Fitting a helical minibinder to a 4-vinyl reductase domain

How do you cover a greasy surface that has charges along its edges? The site on this 4-vinyl reductase (4VR) domain-containing protein from the Asgard group is largely helical, with leucines and aromatic rings set among acidic, basic and hydroxyl groups. A binder has to bury the hydrocarbon without stranding polar atoms away from water.

The target: MGVKGKIAWNFMTDKVSEVLFQATYRELMNLLMSTSENVDEINRKMKDIGFRVGETLLMDYADRIRAHAGQFHEFANTLQLAYKVNSGQQFTDIQISEDRKTIKFTDADCPICAGVHITDMPGLQYCVIVSGVFDAVMKLRGFQAESFQESCRALGDENCTWTLALR

The starting minibinder, 79 residues long: MSAKEVVEEIISKMREGSEKVKNKDLSKEAIAELFDDLMKEIEDIPDQVTEDSGSQKALKEKAKLLALLFKYAKEALVK

Predicted structure:
Amino acid sequence: MGVKGKIAWNFMTDKVSEVLFQATYRELMNLLMSTSENVDEINRKMKDIGFRVGETLLMDYADRIRAHAGQFHEFANTLQLAYKVNSGQQFTDIQISEDRKTIKFTDADCPICAGVHITDMPGLQYCVIVSGVFDAVMKLRGFQAESFQESCRALGDENCTWTLALR
Amino acid sequence: MSAKEVVEEIISKMREGSEKVKNKDLSKEAIAELFDDLMKEIEDIPDQVTEDSGSQKALKEKAKLLALLFKYAKEALVK
């Protein structure tokens, strides 16, 4: 197998893993929607899943995160890197509030909800798994902070947005 | 079996499970068994791709993420 064959295989492998995650997440959300009493329960369950996944994946980095001397708002770059490593793309925008207690992350082309259209569930946080992972990082570092999803393209919004705010 | 074929099988099993739950044909016990089977399959994907150790390592890292997703999804759905 020549160099072109290895490059083509690596590209196809990355695409296959992206499609697998998107399809898996979609079906998991369908299961939560079918088995949950209301939208708040769906949001809480998926966020909890993201939190526990985040805690487990971060175990190898726990001491480094705990020892990091950054202020809350300086973790925006750390979270951007984590998003890029796991999703293959960067947030379209990151805005830090004037009082430096809130970070807003925007993805105009979110890979998680690509192709999903849900019109009858106002308040659904379709991509809330991202907020779960954010909460896990914050807990590990010792910040009293919480994330939630404010907007989602799956619900017809222009962008997916997540906020992370100190309590 | 190629990585693509294994991935397509996993997606098909997820879709079939979702349809059964929507039609109330799948118990919580059966949902747990579905996720146990999926966790086993996803962890084996890197071993089924044999030609490139670099690609195999990258798939192994992604498979860990997805296996954790199935594990905690199972706990959320059956509790």

All structures and outcomes here come from a prediction model, and none from an assay. Each round mutates the best design so far, the template. At the start, the binder meets the target mainly through helices 1 and 3.

Round 1. The way I see it, Val7Pro, Ile10Gln and Leu66Val are a large predicted loss for binding. The three original side chains all lie at or near target Leu20, and the mutant finds no reliable pose. Proline may disrupt helix 1, though the other mutations could share the blame.

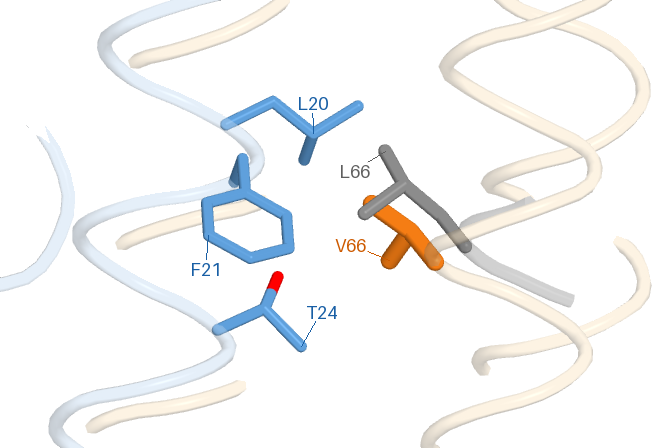
Leu66Val beside target Leu20, Phe21 and Thr24, with the old side chain gray, the new one orange and the target's residues blue. Each close-up shows one of several predicted models, with close polar atoms joined by dashes; the text follows the consensus of the predictions, so the two can differ.

Round 2. Under Val7Leu, predicted affinity goes down. Valine rests against target Val16 and Leu20, whereas leucine keeps only Leu20, and the hydrogen bond from binder Ser18 to target Glu27 disappears. The longer side chain may nudge helix 1 out of place.

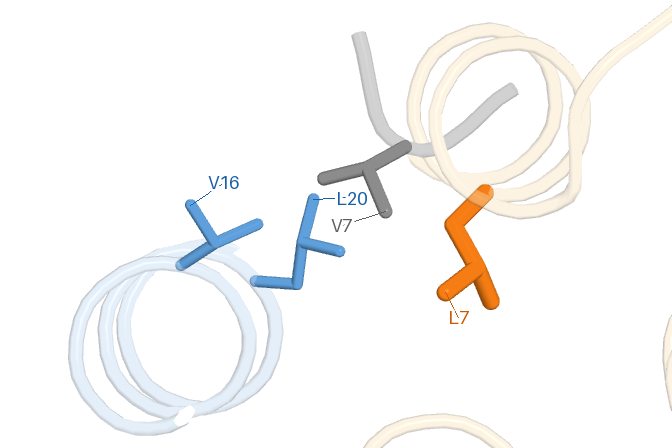
Val7Leu with target Val16 and Leu20.

Round 3. Lys22Gln makes the binder hold the target less well in the model. Near the end of helix 1, lysine grazes target Ser34, while glutamine brushes Asn30, Leu31 and Ser34. These faint contacts don't explain the loss.

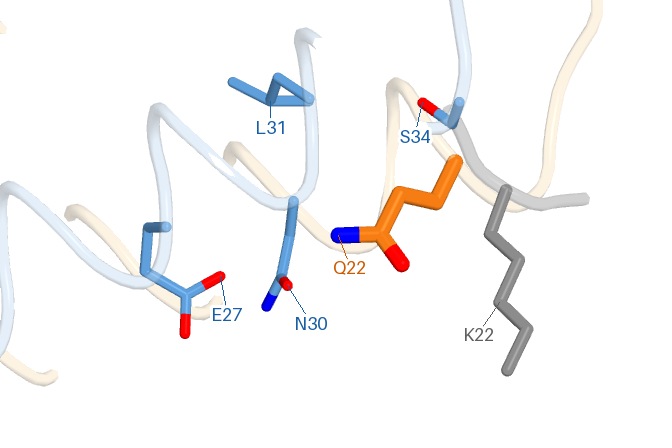
Lys22Gln near target Glu27, Asn30, Leu31 and Ser34.

Round 4. I read Lys22Ile, Lys62Ser and Phe70Tyr as a large predicted gain. Ile22 settles against target Leu31, a natural hydrophobic pairing. In helix 3, Ser62 gives up lysine's hydrogen bond to the backbone of target Asn86 and makes one to Ser17. Tyr70 keeps target Thr24 and adds Leu28. Any of these could be responsible, and all three enter the template.

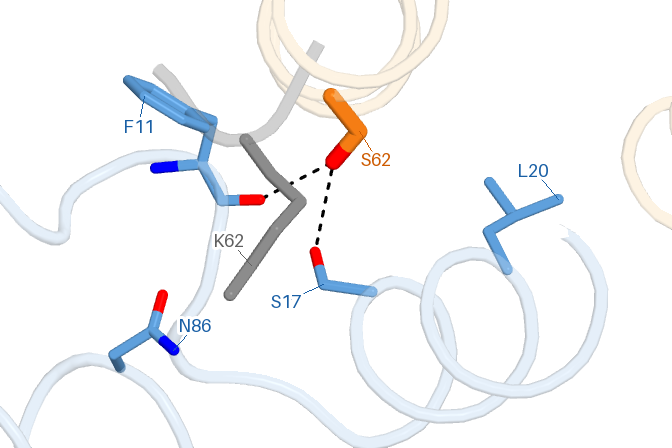
Lys62Ser among target Phe11, Ser17, Leu20 and Asn86.

Round 5. Under Arg15Tyr, Ser62Phe, Leu69Phe and Tyr70Phe, computed affinity falls sharply. Phe62 and Phe69 touch more of the target than their predecessors, but the salt bridge to target Glu27 and the hydrogen bond to Ser17 are gone, and Phe70 lets go of Leu28. The added rings may crowd the interface, or simply fail to repay those losses.

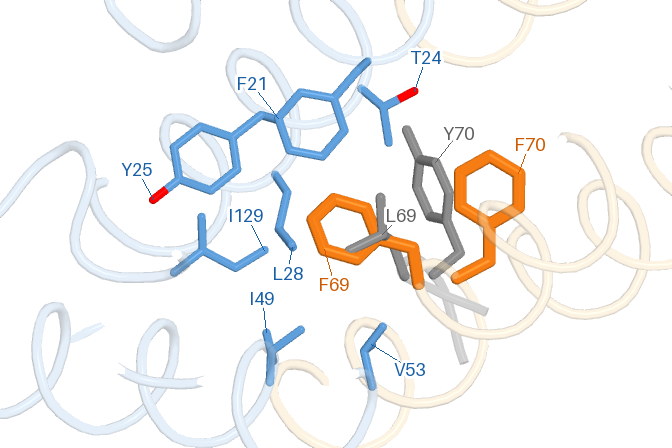
Leu69Phe and Tyr70Phe against target Phe21, Thr24, Tyr25, Leu28, Ile49, Val53 and Ile129.

Round 6. With Leu69Tyr, the binder is predicted to bind about as well as before, and the template stays. Leucine, in helix 3, contacts target Phe21, Thr24 and Val53. Tyrosine trades Thr24 for Ile129 and a hydrogen bond to Asn86. There is evidently room for a ring, although burying its hydroxyl may cost as much as the new bond returns.

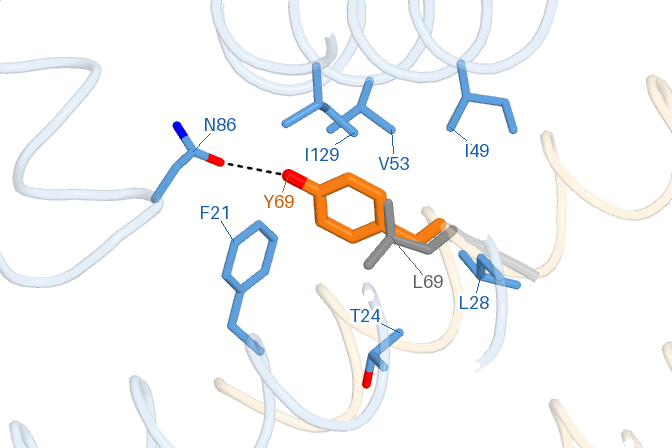
Leu69Tyr with target Phe21, Thr24, Val53, Asn86 and Ile129.

Round 7. To my eye, Leu59Tyr, Leu66Val, Leu68Ala and Leu77Met add up to a predicted loss. Tyr59 keeps target Val16, and Met77 adds Leu32 to its contact with Thr35. However, Val66 pulls back from target Leu20 and Thr24, and Ala68 no longer reaches Val53, Thr56 or Leu57. Shortening these two side chains plausibly leaves helix 3 less well seated.

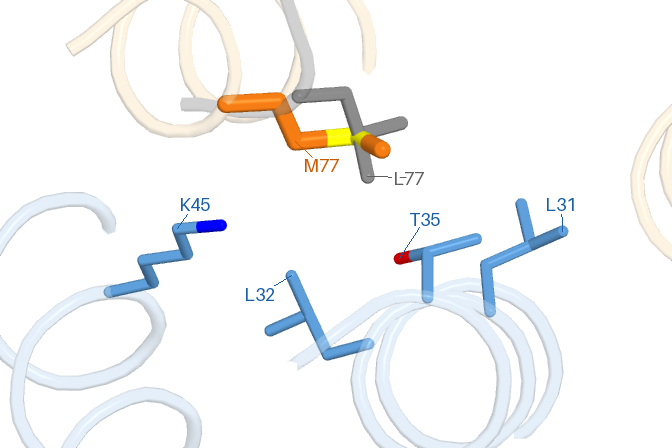
Leu77Met near target Leu31, Leu32, Thr35 and Lys45.

Round 8. Under Val21Ile, Ala58Met, Leu66Phe and Leu68Glu, expected affinity drops. Ile21 loosens its hold on target Leu31, Met58 only skims Asn10 and Asp14, and Phe66 swaps Thr24 for Ser17 and Phe21. Glu68 hydrogen-bonds to target Thr56 but abandons Val53 and Leu57, hydrophobic neighbors that probably suit a carboxylate poorly.

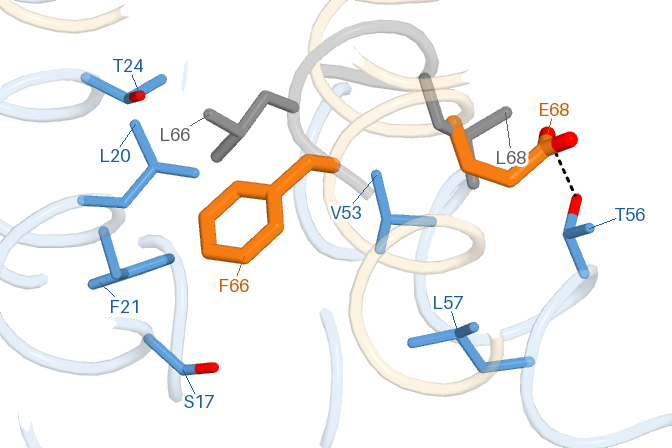
Leu66Phe and Leu68Glu with target Ser17, Leu20, Phe21, Thr24, Val53, Thr56 and Leu57.

Round 9. Arg15Gln, Leu68Asp and Tyr70Phe make the binder a much weaker partner in the model. Gln15 stays against target Glu27 without the salt bridge, and Phe70 retains Thr24 and Leu28. Asp68 hardly reaches even target Thr56, so lost hydrophobic cover is again a suspect, though not an isolated one.

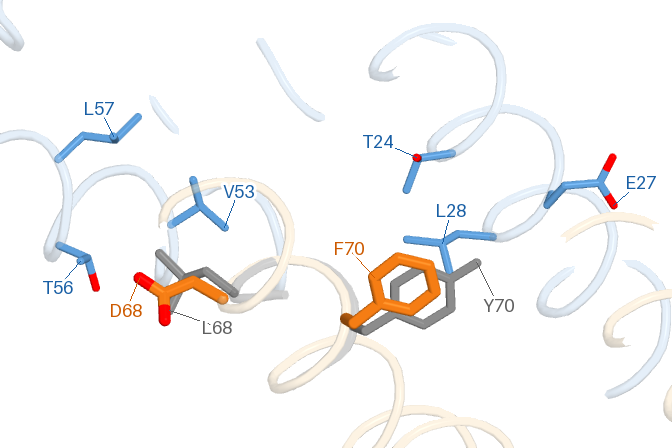
Tyr70Phe and Leu68Asp with target Thr24, Glu27, Leu28, Val53, Thr56 and Leu57.

Round 10. As I see it, Ile10Val, Leu59Gln and Leu68Met are a heavy loss for predicted binding. Val10 falls short of target Leu20, Gln59 leaves Val16, and Met68 makes no lasting contact. Methionine is hydrophobic too, so leucine's branched shape may matter at position 68.

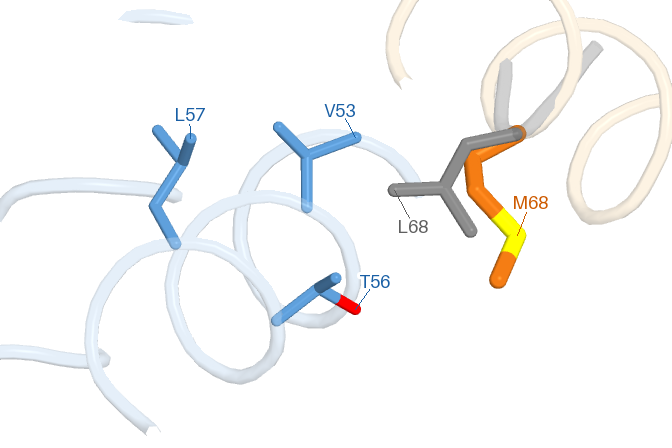
Leu68Met beside target Val53, Thr56 and Leu57.

Round 11. Under Arg15Gln, Glu61Asp and Glu75Asp, modelled affinity holds steady, and the template is unchanged. Position 61 stays off the interface, while the other two mutations remove the salt bridges to target Glu27 and Arg52. Water competes well for exposed charges, which may be why these pairs seem dispensable. This also points toward positions 68 and 70 as the trouble in round 9.

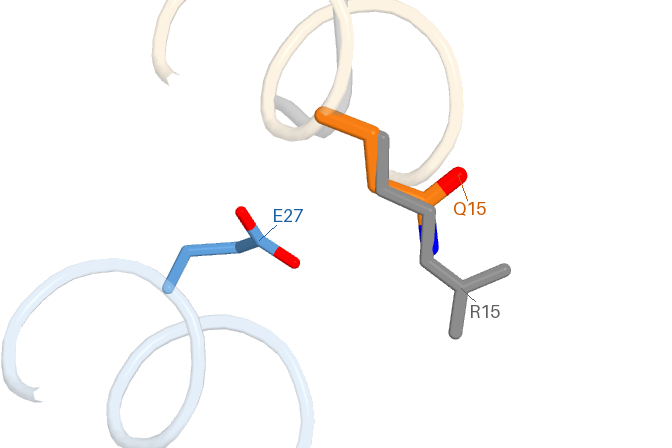
Arg15Gln facing target Glu27.

Round 12. Leu69Met makes the binder grip the target better, by prediction, and joins the template. Methionine keeps target Phe21 and Thr24, gives up Val53, and reaches Tyr25, Leu28 and Ile129. Its flexible chain probably fits this pocket more comfortably than a rigid ring. Phenylalanine reached these residues too in round 5, but the accompanying mutations obscure its own effect.

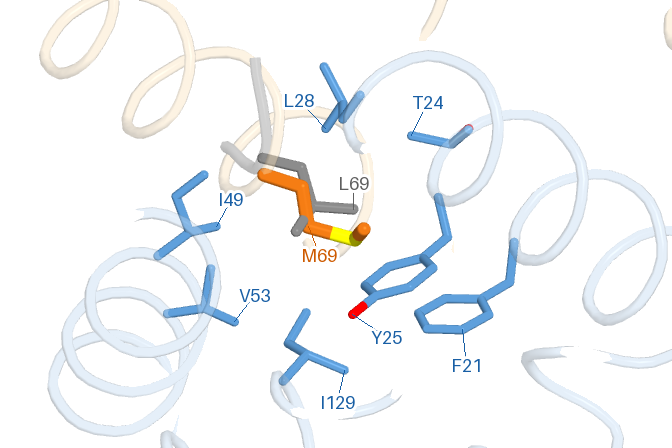
Leu69Met among target Phe21, Thr24, Tyr25, Leu28, Val53 and Ile129.

Round 13. I take Ser18Leu, Glu51Leu, Ser55Tyr and Leu66Glu as a large predicted loss. The model cannot place this binder with confidence. Positions 51, in a loop, and 55 had little or no contact to lose. Likelier causes are removing the hydroxyl that bonded to target Glu27 and putting a charge against Leu20 and Phe21.

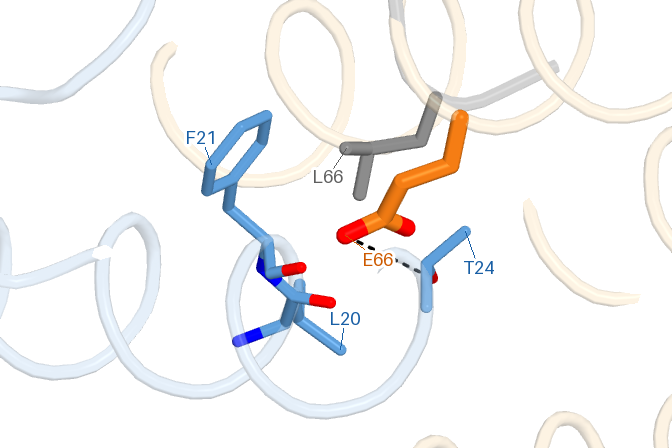
Leu66Glu by target Leu20, Phe21 and Thr24.

Round 14. Under Ala3Phe, Met14Phe, Ser62Glu and Ala73Val, predicted affinity plunges. Locally, little looks amiss: Phe3 meets target Val16, Phe14 keeps Thr24, Glu62 hydrogen-bonds to Ser17, and Val73 adds Ile49. Binder Met69 slips off target Thr24 and a few other contacts fade, but that hardly explains so large a drop.

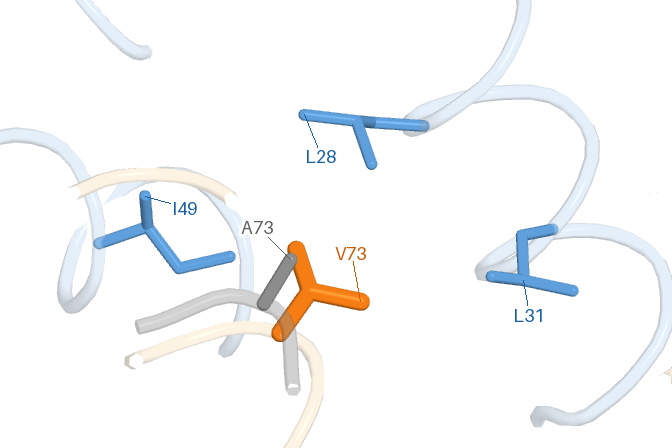
Ala73Val with target Leu28, Leu31 and Ile49.

Round 15. Ser18Thr, Leu66Ala, Ala73Met and Ala76Ile make the binder bind better in the model, and all are carried forward. Thr18 preserves the hydrogen bond to target Glu27. Met73 extends from target Leu28 to Leu32 and Ile49, and Ile76 lies against Lys45 and Ile49, while Ala66 keeps only Thr24. The pose shifts, so the larger residues late in helix 3 and the smaller one at 66 may work together.

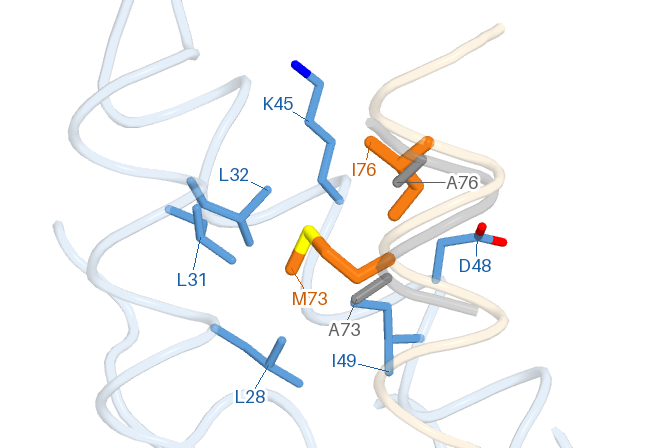
Ala73Met and Ala76Ile with target Leu28, Leu31, Leu32, Lys45, Asp48 and Ile49.

The round 15 design is the best overall, with a confidently modelled interface and predicted binding far better than at the start. It combines the mutations of rounds 4, 12 and 15.

The final sequence: MSAKEVVEEIISKMREGTEKVINKDLSKEAIAELFDDLMKEIEDIPDQVTEDSGSQKALKESAKLAALMYKYMKEILVK

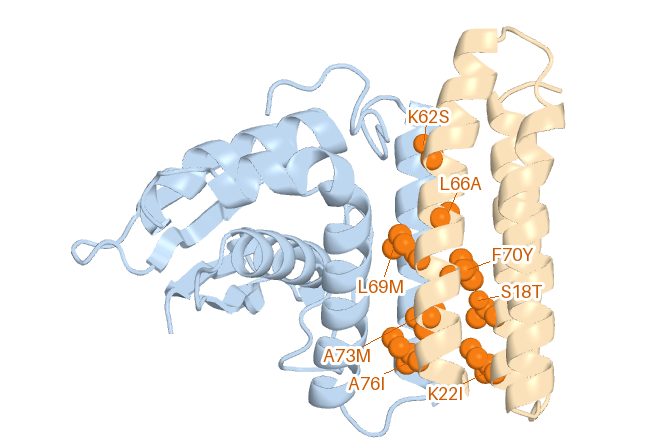
The final complex, with the target pale blue, the binder pale orange and side chains that differ from the start as orange spheres.

So what does this target want? The predictions favor well-fitted hydrophobic side chains along helix 3. Methionine at binder position 69, in the pocket around target Phe21, Tyr25 and Leu28, is the one gain shown by a lone mutation. Met73 and Ile76 around target Ile49, Tyr70 over Thr24 and Leu28, and Ser62 at Ser17 all belong to winning combinations. Binder Leu68 and Tyr72 cover target Val53 and Thr56, and every design that replaces Leu68 fares worse, though always with other mutations present.

On helix 1, the predictions favor valine at 7 against target Val16 and Leu20, and the best design has a small hydroxyl at 18 for Glu27 and isoleucine at 22. The salt bridges from binder positions 15 and 75 appear optional, and position 66 can be small in the shifted pose. They argue against proline in helix 1, acidic residues at 66 or 68, and several new rings at once, since touching more of the target does not by itself improve predicted binding.